# Nanobody substitutions against a Nocardia terpenica phosphopantetheine-binding protein

Target, a phosphopantetheine-binding protein from Nocardia terpenica (possibly a single domain of it): MTAEPSPRQEPSAPSRSELLAMVADQLGRAPSELDPEANLLTEGLESLQMLRLVTRWRRSGLNVSFSVLAREQSVVAWERHLRAVAEESAS

Starting nanobody: QVQLVESGGGLVQAGGSLRLSCAASGSISSIEPVGWYRQAPGKQRELVAAITDSGIPVYADSVKGRFTISRDNAKNTVYLQMNSLKPGDTAVYYCNLQRLSRGVSEEYWGQGTQVTVSS

Predicted structure:
Amino acid sequence: MTAEPSPRQEPSAPSRSELLAMVADQLGRAPSELDPEANLLTEGLESLQMLRLVTRWRRSGLNVSFSVLAREQSVVAWERHLRAVAEESAS
Amino acid sequence: QVQLVESGGGLVQAGGSLRLSCAASGSISSIEPVGWYRQAPGKQRELVAAITDSGIPVYADSVKGRFTISRDNAKNTVYLQMNSLKPGDTAVYYCNLQRLSRGVSEEYWGQGTQVTVSS
Repeated sequence: MTAEPSPRQEPSAPSRSELLAMVADQLGRAPSELDPEANLLTEGLESLQMLRLVTRWRRSGLNVSFSVLAREQSVVAWERHLRAVAEESAS
Repeated sequence: QVQLVESGGGLVQAGGSLRLSCAASGSISSIEPVGWYRQAPGKQRELVAAITDSGIPVYADSVKGRFTISRDNAKNTVYLQMNSLKPGDTAVYYCNLQRLSRGVSEEYWGQGTQVTVSS
């Protein structure tokens, strides 16, 4: 098996409701149980779970890094950053 | 493009150690995540360990305390030290990196190196 770069993607940032669902799934909770402004580290999100999400988004073409998301760990902050990354990629 | 060359796999007794290396044909200092995945027969490929550009390691629960990931950016190499190996660690181990660019994710995998842990 040879290494192959990902194809070009037309990035689409997840909506707030989609992001809540993705994070809640990692935590084993319902999306309604998450406060979008809560600190996800305090909510129990582990670095591996976060990296899985980052890897998924990067594979879809969103130019996001683990370090950037780690600085401000909330659904609101992540939504804002992912949207900005998607708009930058579309240019 | 980036080429990844893995080495260090083999057959080892349970309780033993192996050190995997993944050498890249270009700079890895600005690339994250960089890490190791494994795939056992009949299972999906799973993340084992990754290391961020800032040097923060991330591990799967099943390997915490036994495996240590590190990177040497001067040598463009990522290492996985595997201690206290168990038969459940038997798998093909793949090095993975992603290069970020404007709107494009470039993902590279090595060919894999077999790790077999006998009981």

The site comprised target helix residues S47, L48, L51, R58, R59 and F66, with loop residues including E46 and N63. Binder L47, T52 and V58 covered its hydrophobic part, while P33 and CDR3 reached the arginines. Numbering is sequential along each chain and follows no antibody scheme.

Every structure and binding outcome here was computed, and nothing was measured. Each variant was built from and compared with the reference, meaning the best design up to that point.

## 1. E107S

Binder E107, in CDR3, lay against target R59 and formed a salt bridge with it. Predicted binding after E107S was worse than that of the reference. The variant could not be placed with confidence, but serine is short and uncharged, so losing the ion pair was the likely cost.

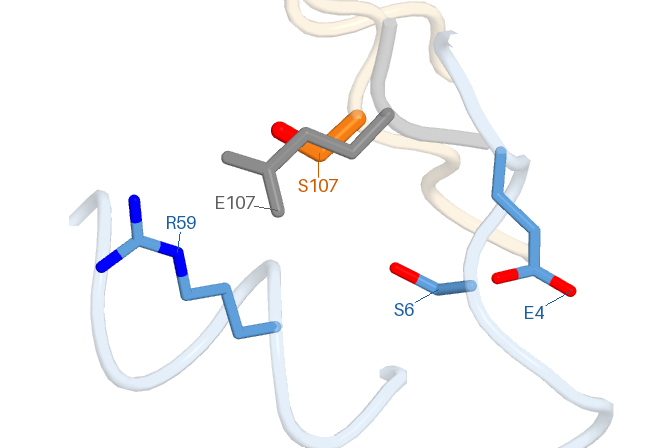
E107S laid onto the earlier pose near target R59, with the old side chain gray, the new one orange and target residues blue. These views use one predicted model apiece and draw its polar contacts as dashes; the discussion ignores those that don't recur across predictions.

## 2. V58T and Y108F

Binder V58, in CDR2, rested on target S47, L48 and L51, while Y108 in CDR3 had no consistent contact. The pair amounted to a downgrade in predicted binding, and no reliable pose emerged. Threonine may have put an unwelcome hydroxyl among the leucines, although the two substitutions could not be separated.

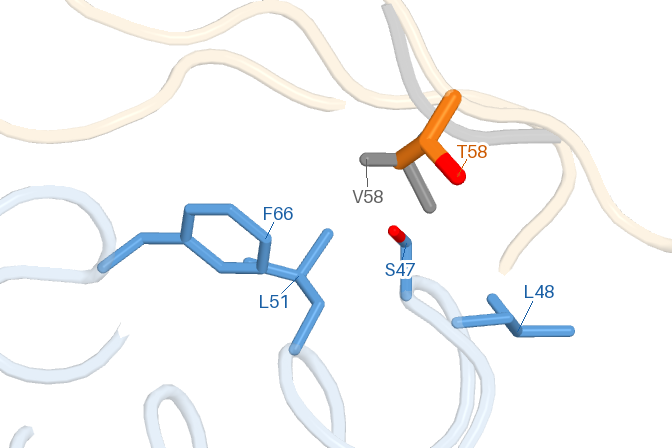
V58T laid onto the earlier pose beside target S47, L48, L51 and F66.

## 3. S101G and S105H

In CDR3, binder S101 made no lasting contact, and S105 hydrogen-bonded to the backbone of target R58. All told, the variant was expected to bind about as well as the reference. Its pose was uncertain, leaving no contacts to explain the tie, and neither substitution was kept.

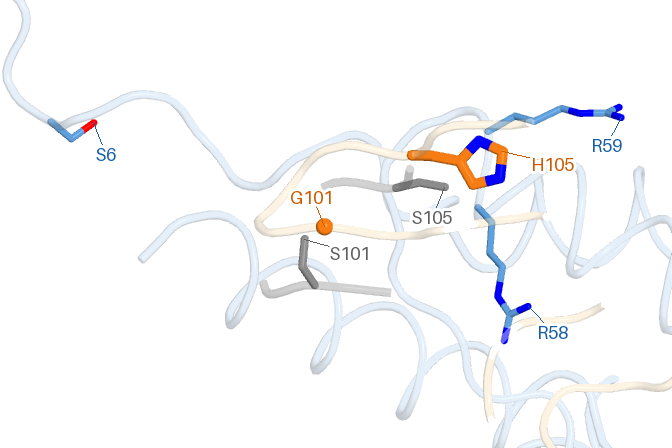
S105H and S101G, with target S6, R58 and R59.

## 4. R102Y

Binder R102, in CDR3, only grazed target E88. Modelled binding after R102Y was on par with the reference, which stayed in place. The tyrosine brushed target S89 instead, suggesting that this position was too peripheral for either side chain to contribute much.

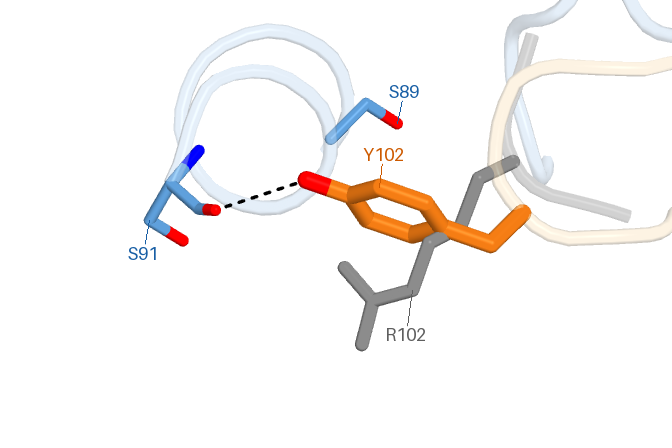
R102Y near target S89 and S91, with the old binder laid onto the new pose.

## 5. S105R

This substitution replaced the binder serine that hydrogen-bonded to the backbone of target R58. It counted as a downgrade to predicted binding. No dependable pose was found, but a long cation beside target R58 and R59 would plausibly be repelled.

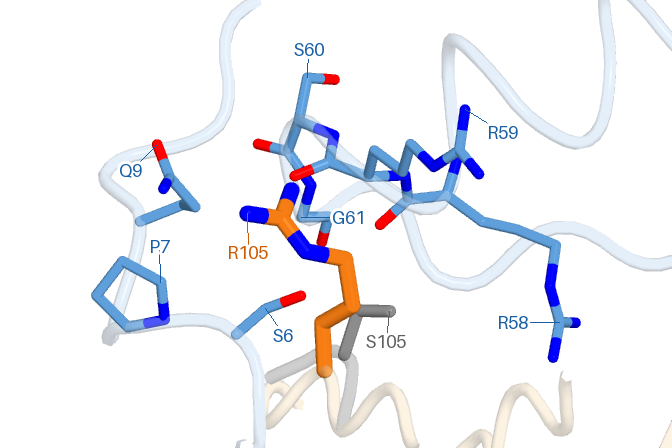
S105R laid onto the earlier pose near target R58, R59, S60 and G61.

## 6. Q98E and E106K

Binder Q98 lightly touched target T55, R58 and R59, while E106, also in CDR3, had no stable partner. The variant was predicted to bind more weakly, and its placement was unresolved. Glutamate might seem suited to the arginines and lysine unsuited, but neither effect was isolated.

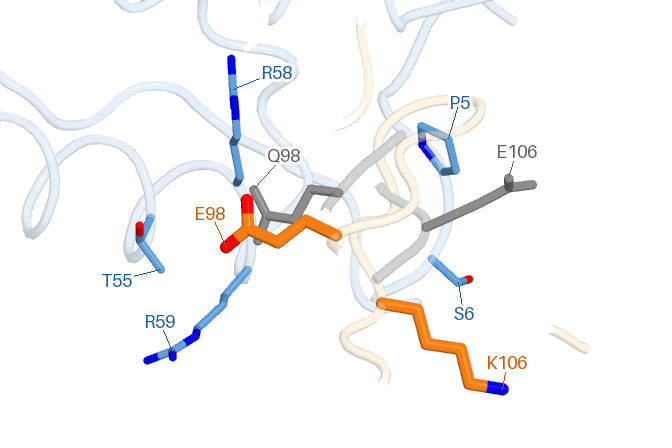
Q98E and E106K, with target T55, R58 and R59.

## 7. V58L and R102F

Binder V58 sat against target S47, L48 and L51, and R102 skimmed target E88. Computed binding after both substitutions was worse than that of the reference, with no trustworthy pose. Since R102Y had been neutral, suspicion fell on the fit of the branched leucine, though phenylalanine at 102 was not tested alone.

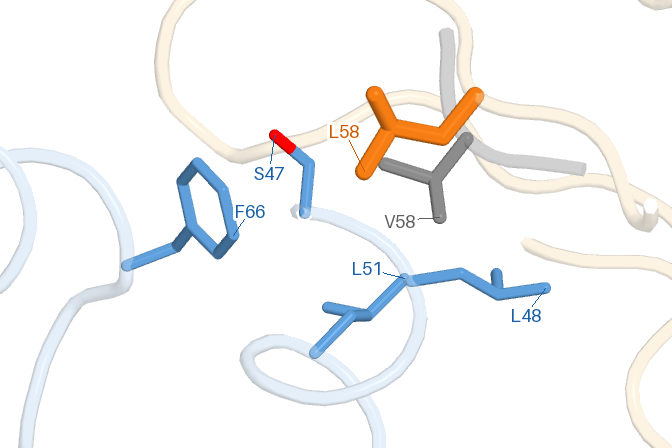
V58L beside target S47, L48, L51 and F66.

## 8. S105A

Here the binder's S105 lost the hydroxyl with which it had bonded to the backbone of target R58. The substitution was an upgrade to predicted binding, and the variant became the reference. A105 nestled against target R59. The hydrogen bond was evidently dispensable, and a methyl group may have suited the arginine's aliphatic stem better.

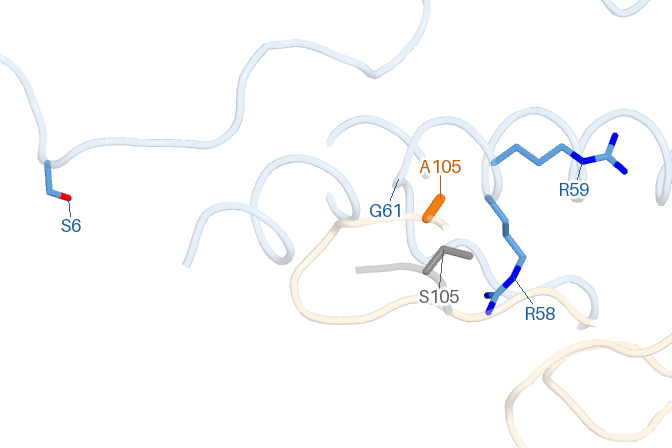
S105A, with target R58, R59 and G61.

## 9. L100F

Binder L100, in CDR3, leaned on the target loop at G61 and N63. Overall, the L100F variant was modelled as binding more weakly. It lacked a credible pose, so the cause was unclear; the ring may have fitted poorly with the binder in this arrangement.

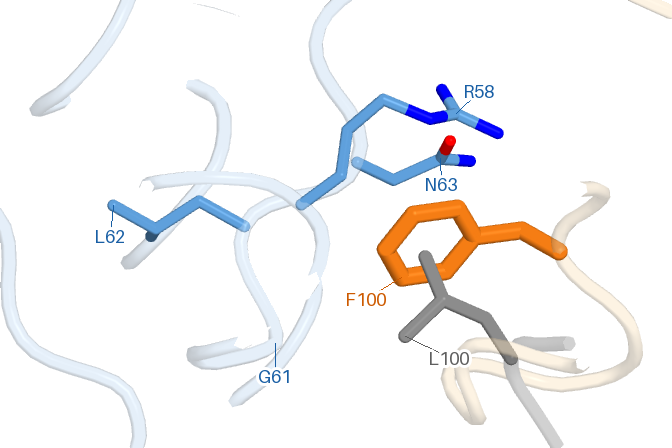
L100F, with target R58, G61, L62 and N63.

## 10. D53T

Binder D53, in CDR2, lay against target S65 and hydrogen-bonded to it and to the backbone of F66. Predicted binding after D53T was far worse than that of the reference. No pose could be assigned confidently, but threonine probably could not reproduce a carboxylate's ability to accept several hydrogen bonds.

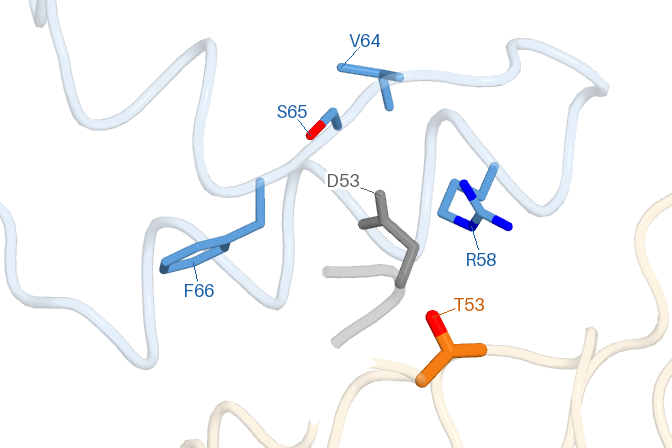
D53T laid onto the earlier pose near target V64, S65 and F66.

## 11. Y59W

Binder Y59, in CDR2, made only glancing contact with target L48. Y59W came out as a downgrade in computed binding, with an uncertain pose. So marginal a contact did not explain the loss.

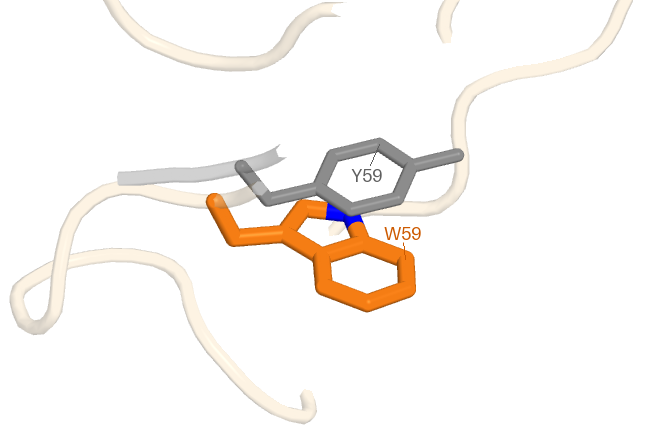
Y59W, with no target residue close enough to be drawn.

## 12. V58Y

In this reference, binder V58 contacted target S47, L48, L51 and F66. The V58Y variant was predicted to bind far more weakly and had no reliable placement. A broad, rigid ring with a polar tip was probably hard to accommodate on this hydrophobic patch.

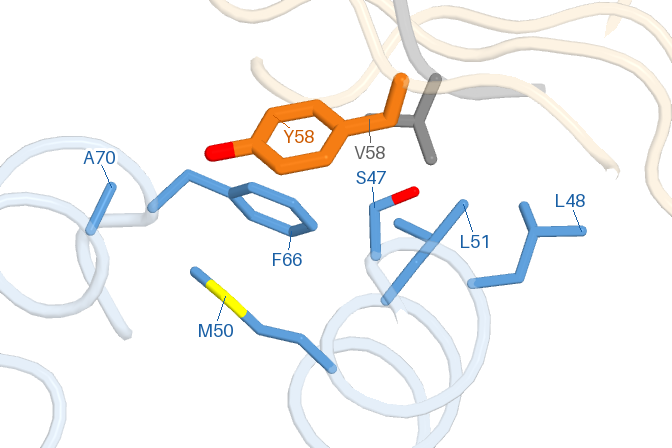
V58Y among target S47, L48, M50, L51, F66 and A70.

## 13. Y59H and G103R

Binder Y59 brushed target L48, and G103 in CDR3 just reached target G61. Expected binding after the pair was worse than that of the reference. With no settled pose and only faint original contacts, the loss could not be explained or assigned to either substitution.

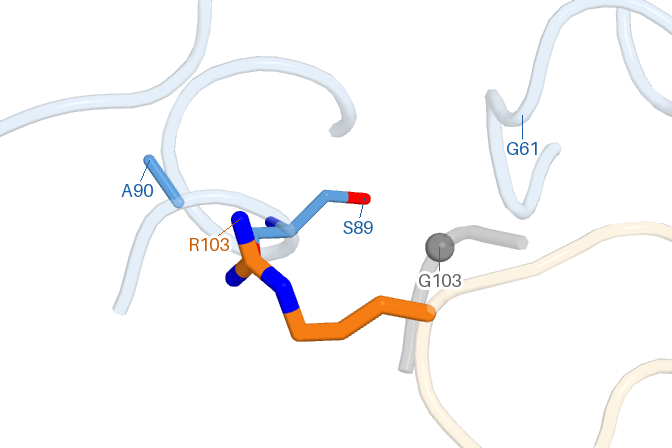
G103R laid onto the earlier pose near target G61, S89 and A90.

## 14. P33E and L100F

Binder P33, in CDR1, rested against target R58, and L100 against target G61 and N63. Together the substitutions were an upgrade to modelled binding, and both entered the reference.

The pose shifted. E33 formed a salt bridge with target R58 and lay against L51, while F100 met target R58, V64 and S65. Binder T52 gained contact with target L51, and D53 gained hydrogen bonds to the side chain and backbone of target S67. Three packing contacts disappeared: binder D53 with target S65, V58 with L51, and A105 with R59.

L100F alone had lowered predicted binding on the same reference, so adding P33E made the difference, plausibly by anchoring target R58 in a pose that accommodated the ring. P33E was not tested by itself.

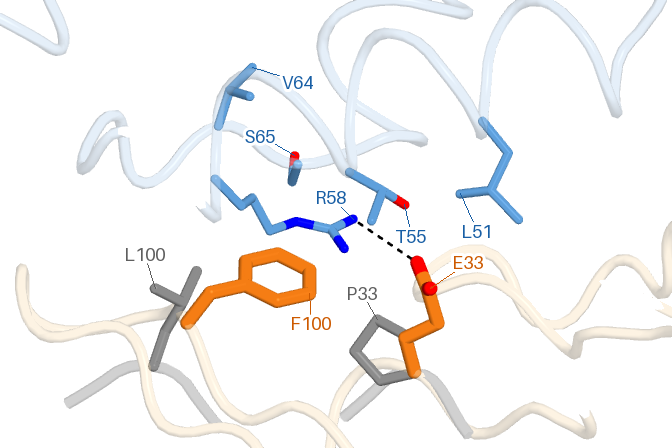
L100F and P33E near target L51, R58, V64 and S65, with the old binder laid onto the new pose.

## 15. T52I and G103H

Binder T52, in CDR2, sat against target L51 and F66, while G103 skimmed target N63. Taken together, the variant was computed to bind far more weakly.

Both new residues kept those contacts, but others went: binder E33 left target L51, framework Y37 lost a hydrogen bond to target R59, and D53 lost its bond to the target S67 backbone. Added bulk may have nudged the interface apart, though either substitution could have been responsible.

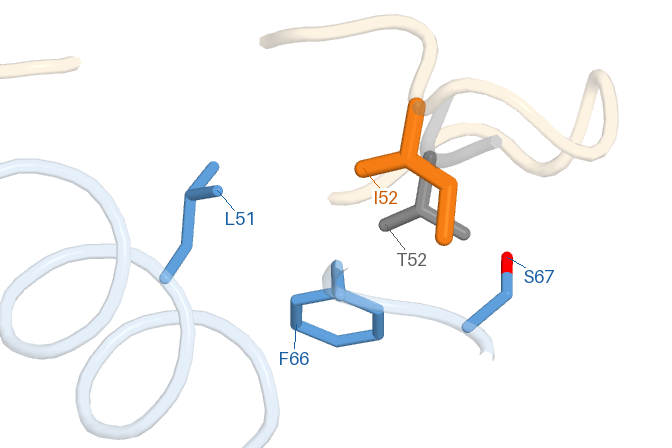
T52I beside target L51, F66 and S67.

## 16. D53Y

Binder D53 now hydrogen-bonded to target S65 and S67 and to the backbone at F66 and S67, and also rested against S67. Predicted binding after D53Y was far worse than that of the reference, with no convincing pose. As both threonine and tyrosine had fared badly, this spot seemed to call for a compact carboxylate.

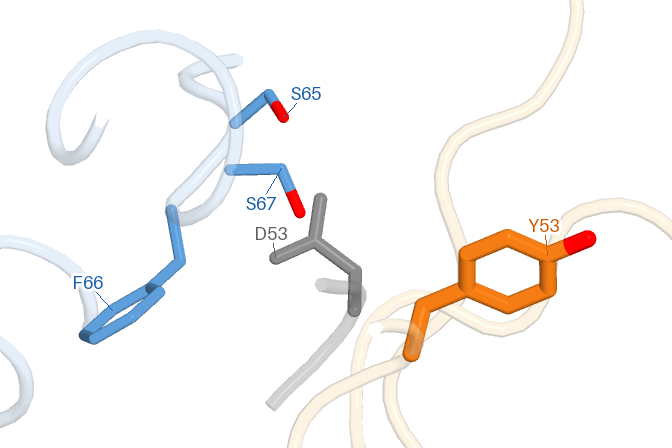
D53Y, with target S65, F66 and S67.

## 17. F100N

Binder F100 lay across target R58, V64 and S65. F100N was roughly neutral for predicted binding, and phenylalanine was retained.

N100 hydrogen-bonded to target R58 and contacted N63. Binder E32, in CDR1, gained contacts with target R58 and S65, including a hydrogen bond to the serine. Meanwhile binder T52 left target L51, and D53 lost its bonds to target S65 and the S67 backbone. These exchanges apparently balanced, so an aromatic ring did not seem essential here.

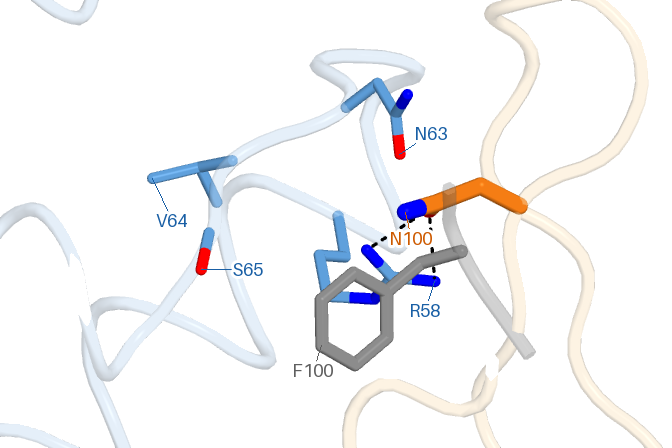
F100N, with target R58, N63, V64 and S65.

## 18. T52Y

Binder T52 was in contact with target L51 and F66. In the end, the T52Y variant was expected to bind far more weakly. Its pose was not dependable, but crowding was a reasonable explanation and would also fit the variant containing T52I.

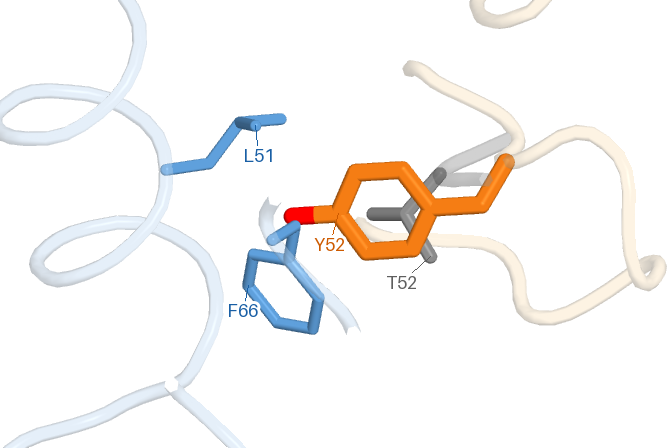
T52Y laid onto the earlier pose beside target L51 and F66.

## 19. V58M

Since the pose shift, binder V58 had rested only on target S47. Computed binding after V58M was far better than that of the reference, and the substitution was kept.

M58 reached target S47, L48, L51 and F66. Binder E32 gained a salt bridge with target R58, F100 gained contact with target N63, and A105 with target R58. Binder T52 lost target L51, and D53 lost its bonds to target S65 and the S67 backbone.

Methionine is long, unbranched and flexible, and probably followed the patch in a way that threonine, leucine and tyrosine could not. Those three were tried before the shift, however, and only tyrosine was tried alone.

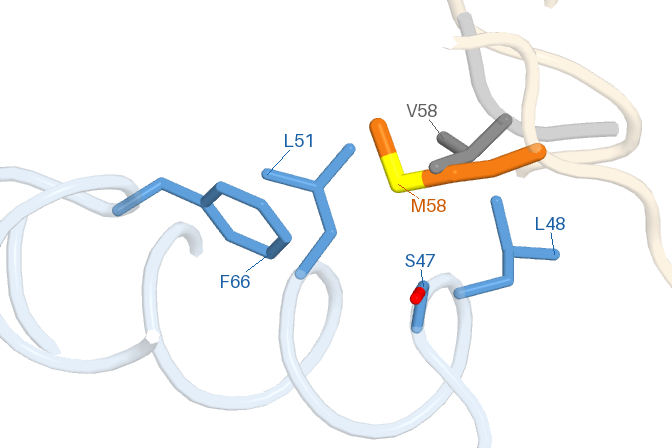
V58M among target S47, L48, L51 and F66.

## The best design

The best design carried P33E, V58M, L100F and S105A. It was predicted to bind far better than the starting nanobody, with a confidently modelled interface.

Final sequence: QVQLVESGGGLVQAGGSLRLSCAASGSISSIEEVGWYRQAPGKQRELVAAITDSGIPMYADSVKGRFTISRDNAKNTVYLQMNSLKPGDTAVYYCNLQRFSRGVAEEYWGQGTQVTVSS

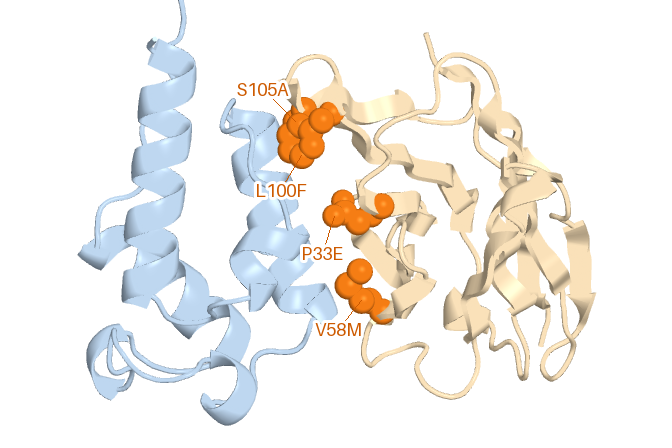
The final complex, with the target pale blue, the binder pale orange and the side chains that differ from the start as orange spheres.

## What this target wants

The predictions favored flexible hydrophobic coverage of target L48, L51 and F66. Binder M58 spanned the patch, flanked by framework L47 on the leucines and the small T52 on F66. Tyrosine at binder 52 or 58 was strongly disfavored.

They also favored acidic and polar partners for the target's arginines. Binder E32 and E33 formed salt bridges with target R58, and E107 with target R59, supported by hydrogen bonds from Q98 and Y37 respectively. Alanine suited neighboring binder position 105, where it touched target R58 and made a backbone hydrogen bond to target N63. Arginine at 105 and serine at 107 both lowered predicted binding.

Along target N63 to S65, binder position 100 accepted phenylalanine or asparagine once E33 was present. Binder D53 appeared worth preserving, since both replacements were heavily penalized, although it was not among the final design's main contacts. At the edge, binder K64 paired with target E46, while binder D61 remained close to that same acid, a possible repulsion that no variant tested.